# Designing a minibinder against a Chromobacterium phage tail protein

The target is a phage tail protein from Chromobacterium, possibly a single domain of it.

Target sequence: MKRRTQIQQAIADVIRPLLSPDVLFSLDREEGYEADHLPAVNLCRLSDKPVEAVNHDAALQMRRQLVLSLDLYAEGDARYALLDDIEQGITQALLTREPLGLGGAETISMGEAVFDQETLIAVVCASRIPITIDYTITF

Starting binder, 65 residues: MFHGRNIPEEYRRARRETRRRWERDMARAAAAGDRVEMQLVWDKYEAIFDQLRREYSEAKRRAAQ

A model of the two together, with the target as the first chain:
């Protein structure tokens, strides 16, 4: 669905300039990361579900809920501070902004950050934060 | 190119130096209010960091063989 791709790209366009250019940024990445290429940020899709269809001014509209995963990865002694800084910057940008400028009334919320770590090969930690976008498509 | 005794250390040093240069160039463009230059600076350094990662991966591969 083109609308969800536009929404994901618009969010990516908000996020990427906030990051230092040495942060590896990707959309829908499925490969693992090498620790020495971190930090990294990945924005990928989790789900997109219909919520309801409504008749509005003789046009059929469908409300949908898109959930994106914001995946953050860091390594080294300051890894948690780095993850916190990246999350704070992205959160402030997404939650204090005007709508994405796509002609719809998109609403954005951010969910629970879930942390993971691996210390066997490298000192690496990860955070996953769902971004929920309520949006409408018109037929 | 990375050739020394401690390739990870060389890479980290090169990254730190590159980040400092990026910070200076970006601060200069931002102080001038030049949004086009800010984008060009950002794009330039993204390419430099990508090249550093590629060179580091190649150097590690060579050292492991």
């Amino acid at each position: 669905m083109k609308r969800r791709t536009q929404i994901q790209q618009a969010i990516a366009d908000v996020i990427r300039p906030l990051l230092s250019p040495d942060v590896l940024f990707s959309l829908d990445r499925e490969e693992g990361y090498e620790a020495d290429h971190l930090p990294a940020v990945n924005l990928c899709r989790l789900s997109d579900k219909p919520v309801e269809a409504v008749n509005h001014d003789a046009a059929l509209q469908m409300r949908r809920q898109l959930v994106l995963s914001l995946d953050l990865y860091a390594e080294g002694d300051a890894r948690y501070a780095l993850l916190d800084d990246i999350e704070q910057g992205i959160t402030q940008a997404l939650l204090t902004r005007e709508p994405l400028g796509l002609g719809g009334a998109e609403t954005i919320s951010m969910g629970e950050a879930v942390f993971d770590q691996e210390t066997l090969i490298a000192v690496v930690c990860a955070s996953r934060i769902p971004i929920t976008i309520d949006y409408t498509i018109t037929f | 190119m990375f050739h020394g005794r401690n390739i990870p250390e060389e890479y980290r040093r090169a990254r730190r130096e590159t980040r400092r240069r990026w910070e200076r160039d970006m601060a200069r463009a931002a102080a001038a209010g030049d949004r086009v230059e800010m984008q060009l600076v950002w794009d330039k350094y993204e390419a430099i960091f990508d090249q550093l990662r590629r060179e580091y991966s190649e150097a590690k591969r060579r050292a492991a063989q």

All structures and effects on binding described here are a prediction model's presumably reasonable guesses, not measurements.

## The contacts around the target's P21 and D22

The first candidate carries Y45L, in the binder's second helix, where Y45 rests against the target's P21. Predicted binding is much weaker than for the starting design, which serves as the parent until a candidate beats it. The model cannot place the mutant reliably. Aromatic rings stack well on proline, and leucine, though hydrophobic, probably misses that flat face.

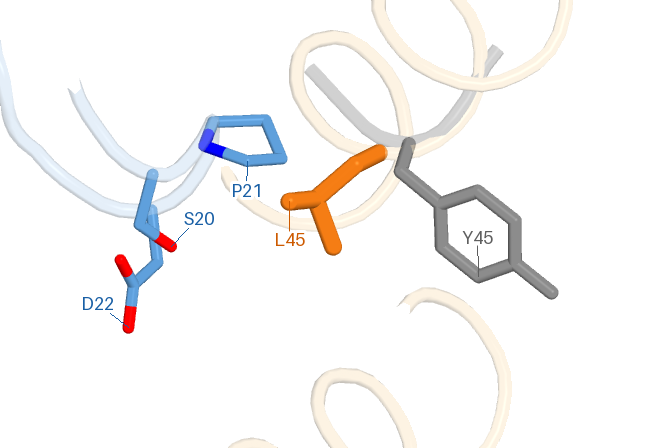
Y45L overlaid on the parent's pose near the target's S20, P21 and D22, with the old side chain gray, the new one orange and target residues blue. Dashes in these pictures mark polar contacts in a single prediction; a bond that most other predictions lack is treated as absent in the text.

Next comes R19A+W42H+R53Y. In the parent, first-helix R19 forms a salt bridge with the target's D22. On the second helix, W42 lies against the target's R16 and P21 and hydrogen-bonds to its L19 backbone, while R53 bonds to the target's D22 backbone and touches its L24. The candidate comes out far behind in the prediction, with no dependable pose. Removing two positive charges near an aspartate could hurt, as could shrinking the tryptophan.

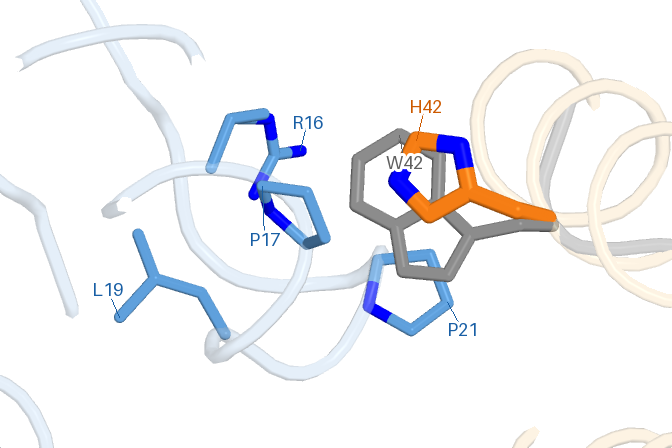
W42H overlaid on the parent's pose, with the target's R16, P17, L19 and P21.

R15H+Y45E+Y56N reaches across both helices. The binder's R15 pairs with the target's D22 and hydrogen-bonds to its L38 backbone, Y45 covers the target's P21, and Y56 both touches and hydrogen-bonds to the target's D36. Predicted binding weakens sharply, and the pose becomes uncertain. Histidine lacks arginine's reach and glutamate brings negative charge toward an acidic loop, but the effects cannot be separated.

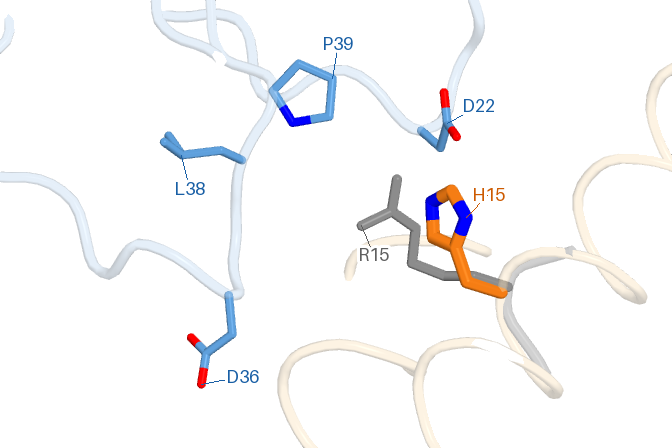
R15H overlaid on the parent's pose, with the target's D22, D36, L38 and P39.

E46D+F49Y+R53I stays within the second helix. E46 makes a salt bridge with the target's R16, F49 sits on its P21 and D22, and R53 meets its D22 backbone and L24. This candidate falls behind in the prediction and has no reliable placement. Aspartate may be too short for the salt bridge, and an isoleucine side chain cannot donate a hydrogen bond.

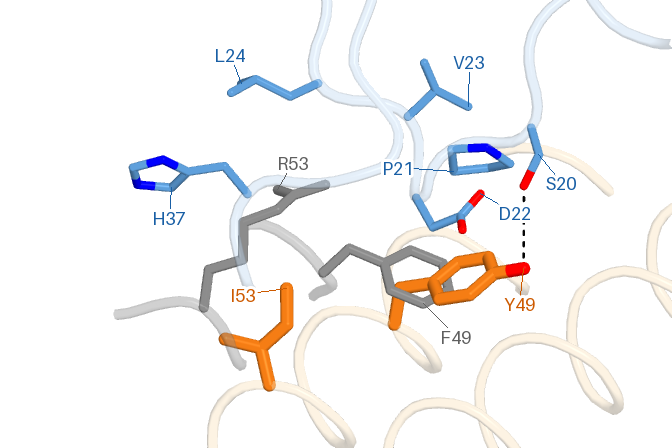
F49Y and R53I near the target's S20 through L24 and H37.

Y45R+F49I+Y56A replaces three binder rings: Y45 on the target's P21, F49 on its P21 and D22, and Y56 on its D36. The prediction puts it far behind the parent. No trustworthy pose emerges, plausibly because so much flat contact surface disappears at once.

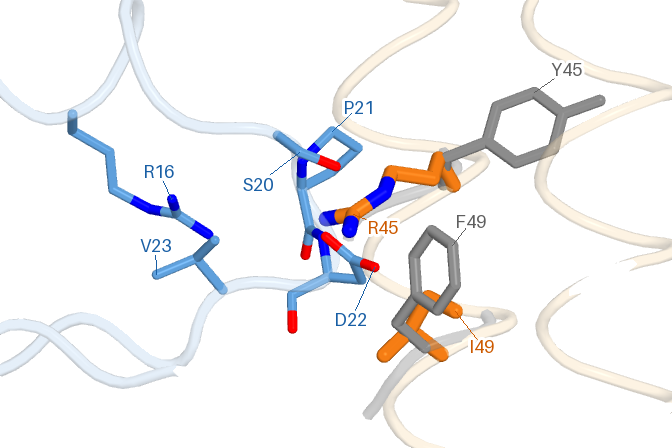
Y45R and F49I overlaid on the parent's pose, with the target's R16 and S20 through V23.

Y45R alone tests just the ring that lies on the target's P21. Again predicted binding is much weaker, and the model cannot settle on a pose. This mutation is thus enough for a large loss. With leucine also faring badly, the position seems to need an aromatic face more than hydrophobicity or a charge complementary to the target's D22.

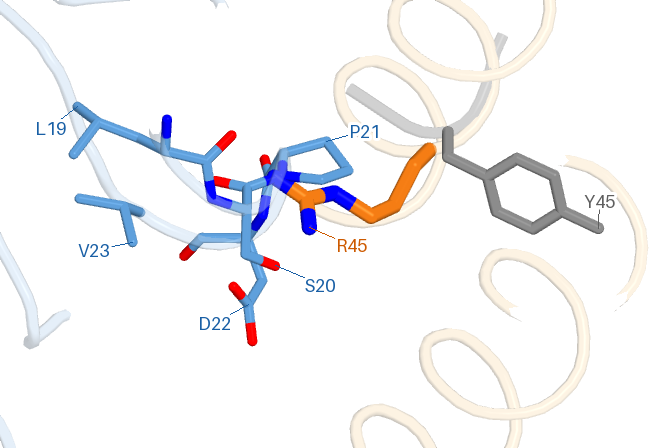
Y45R overlaid on the parent's pose, with the target's L19 through V23.

In Y11R+E46W+F49Y, the binder exchanges a first-helix tyrosine touching the target's D36, the glutamate paired with its R16, and the phenylalanine over its P21 and D22. Predicted binding is weaker, and the placement is doubtful. Tryptophan cannot keep the salt bridge, which may contribute. F49Y has now appeared in two losing combinations, but its own effect is unknown.

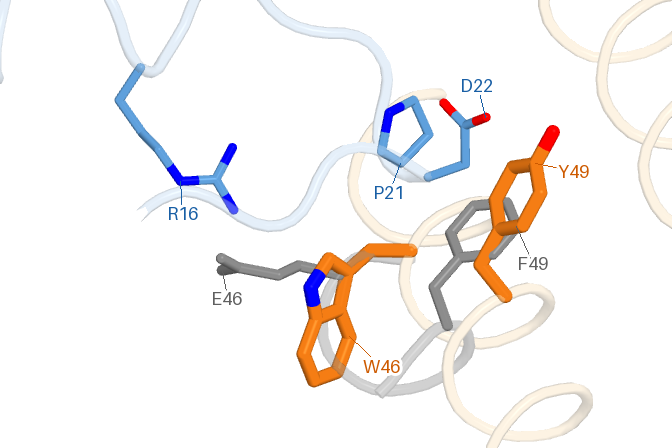
F49Y and E46W beside the target's R16, P21 and D22.

F49G strips away the binder side chain that covers the target's P21 and D22. The candidate comes out behind in the prediction, though by less than the single mutations at position 45. Its pose is unreliable. Glycine presumably leaves a gap at the interface and may also loosen the helix.

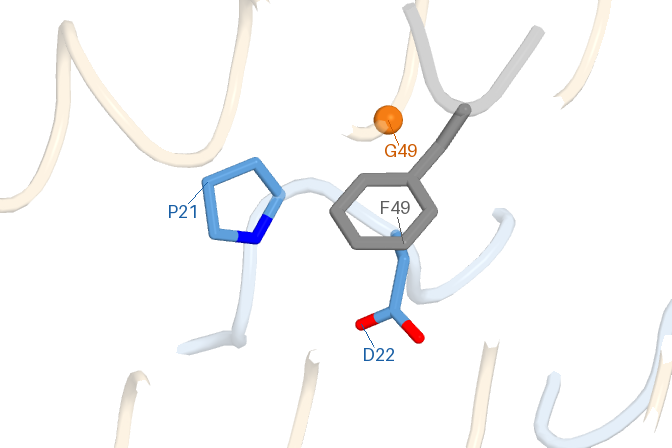
F49G beside the target's P21 and D22.

W22Y changes a first-helix ring that leans on the target's S20 and P21. Predicted binding is stronger, and this candidate becomes the parent. Y22 keeps the contact with the target's P21 but not with its S20, and the binder's R15 loses its salt bridge to the target's D22. These losses do not explain the gain; perhaps the smaller ring simply fits the proline better.

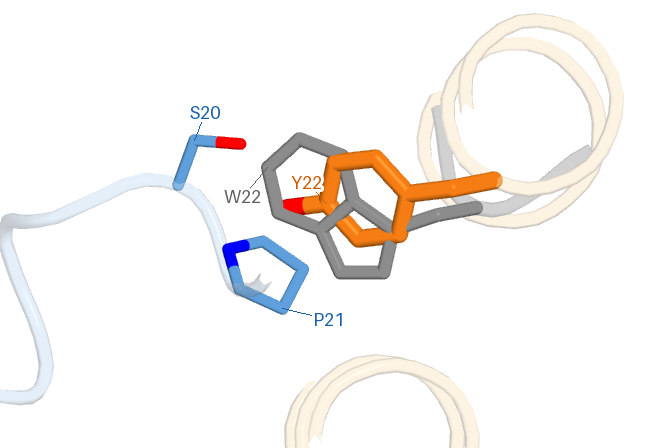
W22Y next to the target's S20 and P21.

## The span from the target's D22 to D36 and H37

R12I alters a first-helix arginine that, in the new parent, forms a salt bridge with the target's D36. The candidate lands far behind in the prediction. I12 makes no lasting contact with the target. The binder's R15 also loses a hydrogen bond to the target's D36 backbone, and R53 comes off the target's H37. The charge pair probably helps hold this whole part of the interface in place.

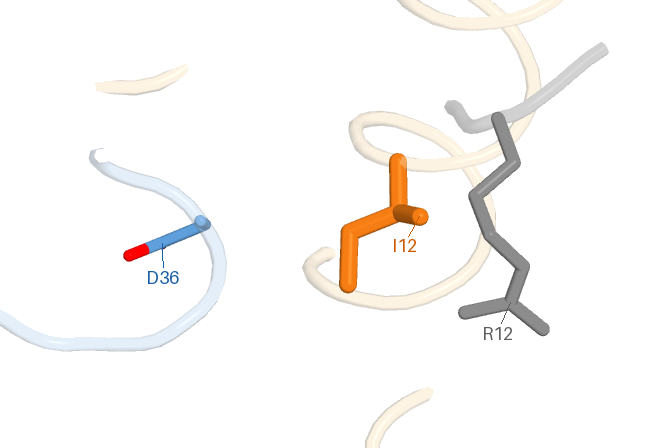
R12I and the target's D36.

One helical turn along is R15Y. The parent's R15 hydrogen-bonds to the backbone of the target's D22, D36 and L38. Predicted binding drops steeply, and no convincing pose remains. Arginine can donate hydrogen bonds in several directions, tying separate stretches of the target together. A rigid ring likely cannot, which also fits the earlier combination containing R15H.

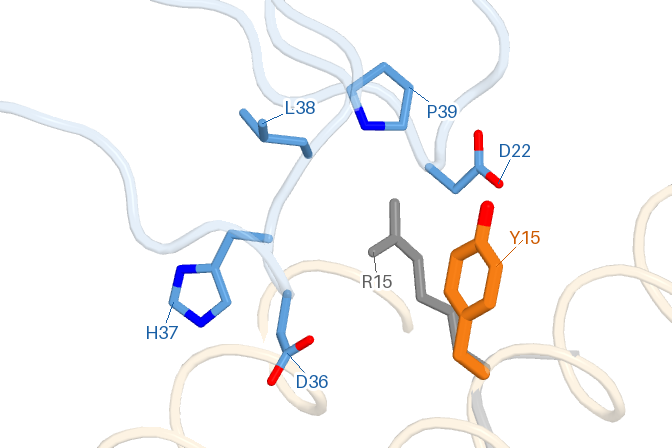
R15Y overlaid on the parent's pose, with the target's D22 and D36 through P39.

Y45L+F49M+R53L puts nonaromatic hydrophobic residues along the second helix. The parent's Y45 and F49 share the target's P21, with F49 also on its D22, while R53 bonds to the target's D22 backbone and lies against its L24 and H37. Predicted binding is much weaker, with no dependable placement. Y45L caused a large loss by itself earlier, so this says little about the other two mutations.

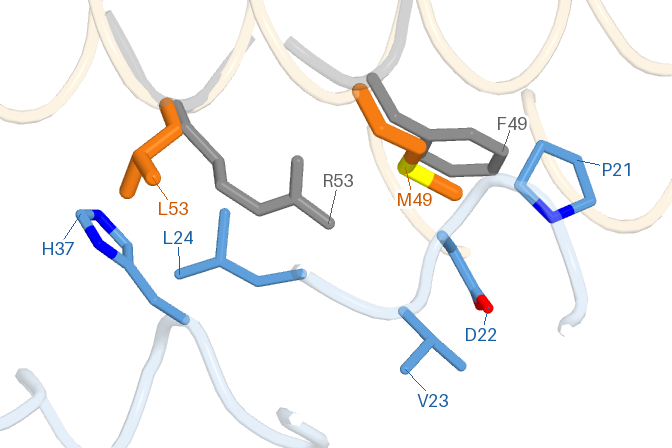
R53L and F49M overlaid on the parent's pose, with the target's P21 through L24 and H37.

The next candidate is P8K+R19H+Y56H. The binder's P8, in the first helix, only grazes the target's D36, and R19 pairs with the target's D22. Y56 rests on the target's D36 and H37 and hydrogen-bonds to the former. The candidate comes out ahead in the prediction, and all three mutations enter the parent.

K8 now lies against the target's D36 in a salt bridge. H56 still touches that aspartate but hydrogen-bonds to the target's H37 instead. H19 just brushes the target's S20 and D22, while the binder's R15 regains its salt bridge to D22, perhaps because R19 no longer competes for it. This comparison cannot assign credit to any one mutation.

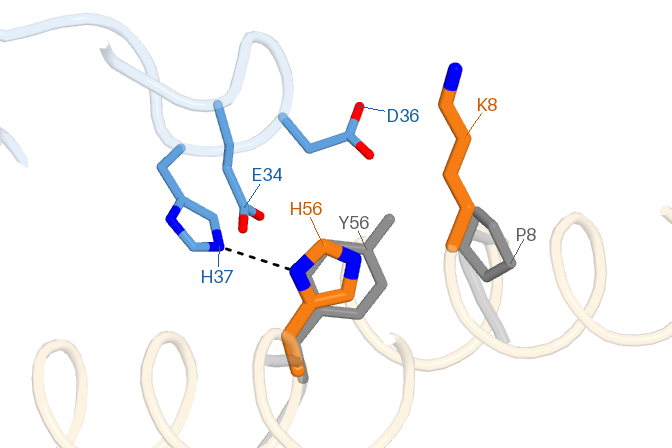
Y56H and P8K near the target's E34, D36 and H37.

W42H+D43I+R53F returns to the second helix. W42 contacts the target's R16, P21 and L19 backbone, D43 has no steady partner on the target, and R53 meets the target's D22 backbone, L24 and H37. Predicted binding is much weaker.

H42 keeps the backbone bond and the P21 contact but trades the target's R16 for its P17, and I43 remains out of contact. F53 still touches the target's L24 and H37 but loses the hydrogen bond. The binder's E46 gains packing on the target's R16 and P21, while K8 and Y11 let go of its D36. The binder may have shifted, and the lost contacts apparently outweigh the new ones.

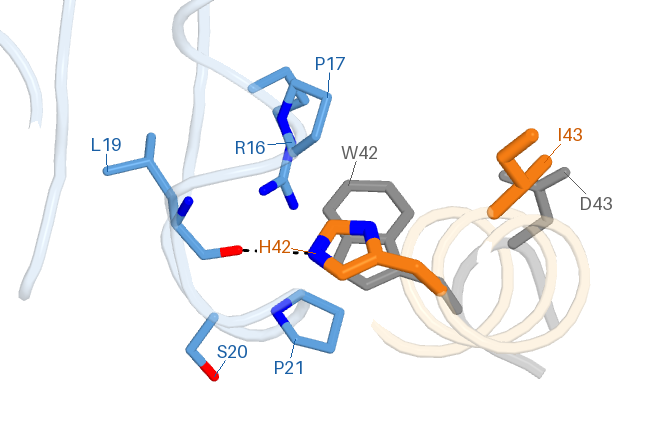
W42H and D43I with the target's R16, P17 and L19 through P21.

Y11H+Y22F+R53H changes the binder's Y11, on the target's D36 and H37; Y22, on its P21; and R53, on its D22 backbone, L24 and H37. The candidate trails far behind in the prediction and cannot be placed reliably. Both histidines are smaller than the residues they replace and may fall short of their partners. The role of the hydroxyl lost at position 22 stays unresolved.

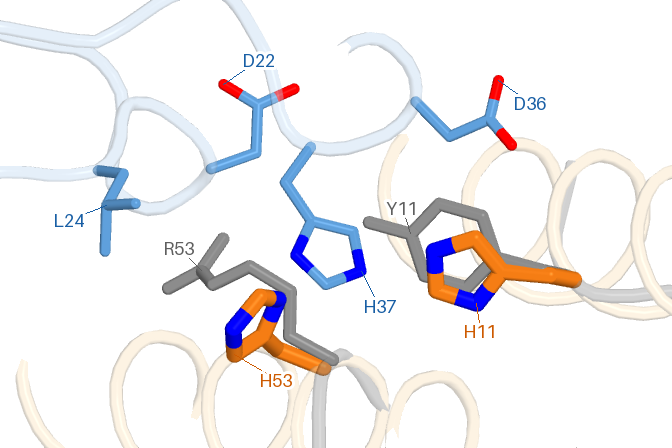
R53H and Y11H overlaid on the parent's pose, with the target's D22, L24, D36 and H37.

## The first helix against the target's D36 and P21

K8P restores the binder's original proline in place of the lysine that touches and pairs with the target's D36. Predicted binding is stronger, making this the new parent. P8 hardly reaches that aspartate, and the binder's H56 stops packing on it, so the contacts do not explain the gain. Proline is often comfortable at the start of a helix and may steady it. The earlier improvement evidently comes from R19H, Y56H or both, despite the lysine's appealing salt bridge.

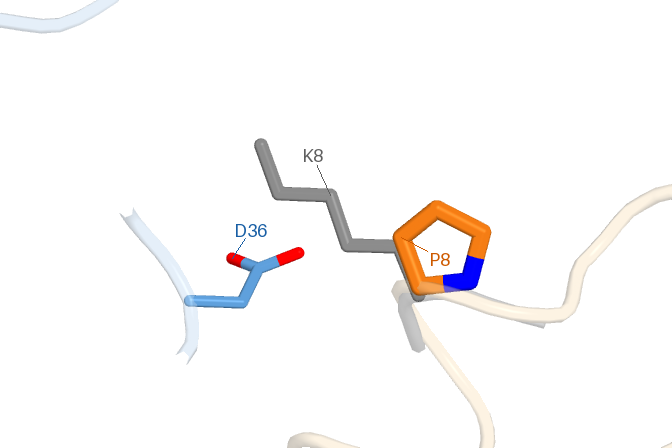
K8P beside the target's D36.

Y11E replaces the binder ring that lies on the target's D36 and H37. The prediction places this candidate far behind, with an uncertain pose. Glutamate gives up the ring's packing and sets a negative charge beside an aspartate; both probably hurt.

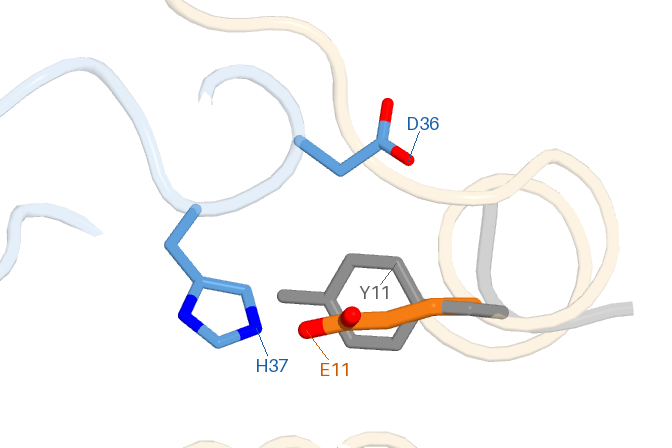
Y11E overlaid on the parent's pose, with the target's D36 and H37.

Y22I exchanges the binder's tyrosine on the target's P21 for a branched aliphatic side chain. Predicted binding is much weaker, and the model finds no reliable pose. Tryptophan and tyrosine both support a pose here, suggesting that the proline again prefers a flat ring.

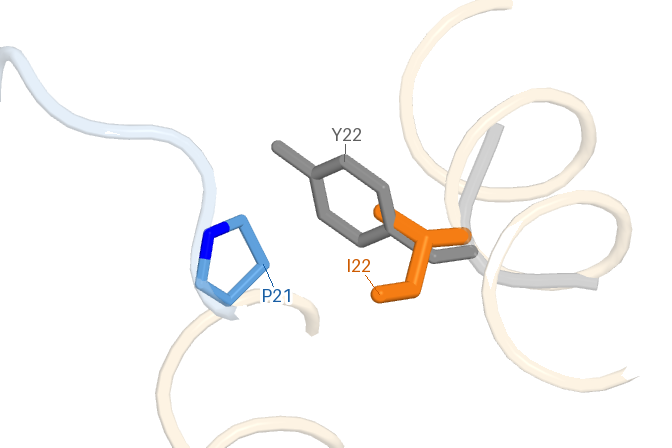
Y22I overlaid on the parent's pose, with the target's P21.

## The whole interface

The best design is the K8P candidate, which differs from the start by R19H+W22Y+Y56H. It comes out far ahead of the starting design in the prediction, and its interface is modelled with confidence.

Final sequence: MFHGRNIPEEYRRARRETHRRYERDMARAAAAGDRVEMQLVWDKYEAIFDQLRREHSEAKRRAAQ

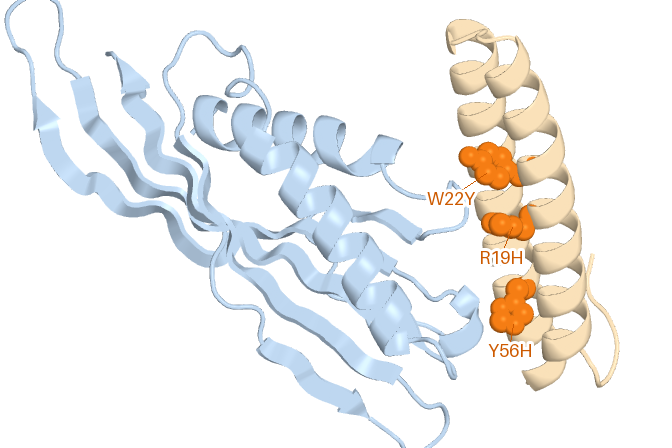
The final complex, with the target pale blue, the binder pale orange and the side chains that differ from the start as orange spheres.

The predictions favor aromatic rings around the target's P21, supplied by the binder's Y22, W42, Y45 and F49. Single mutations support this at positions 22, 45 and 49, with tyrosine preferred over tryptophan at 22. Another binder ring, Y11, covers the target's D36 and H37.

They also favor arginines at the acidic residues: binder R12 for the target's D36, and R15 for its D22 and nearby backbone. R53 seems valuable for its bond to the target's D22 backbone, though neither it nor W42 is ever changed alone. Binder E46 and K60 pair with the target's R16 and E34, but their individual worth is untested. Histidines at binder positions 19 and 56 are favored as a pair, with H56 bonding to the target's H37.

The changes to avoid, by these predictions, are nonaromatic replacements for the rings on the target's P21, negative charge beside its D36, and loss of the binder's R12 or R15. An extra salt bridge is no guarantee of improvement either: at binder position 8, proline is favored over a lysine that makes one.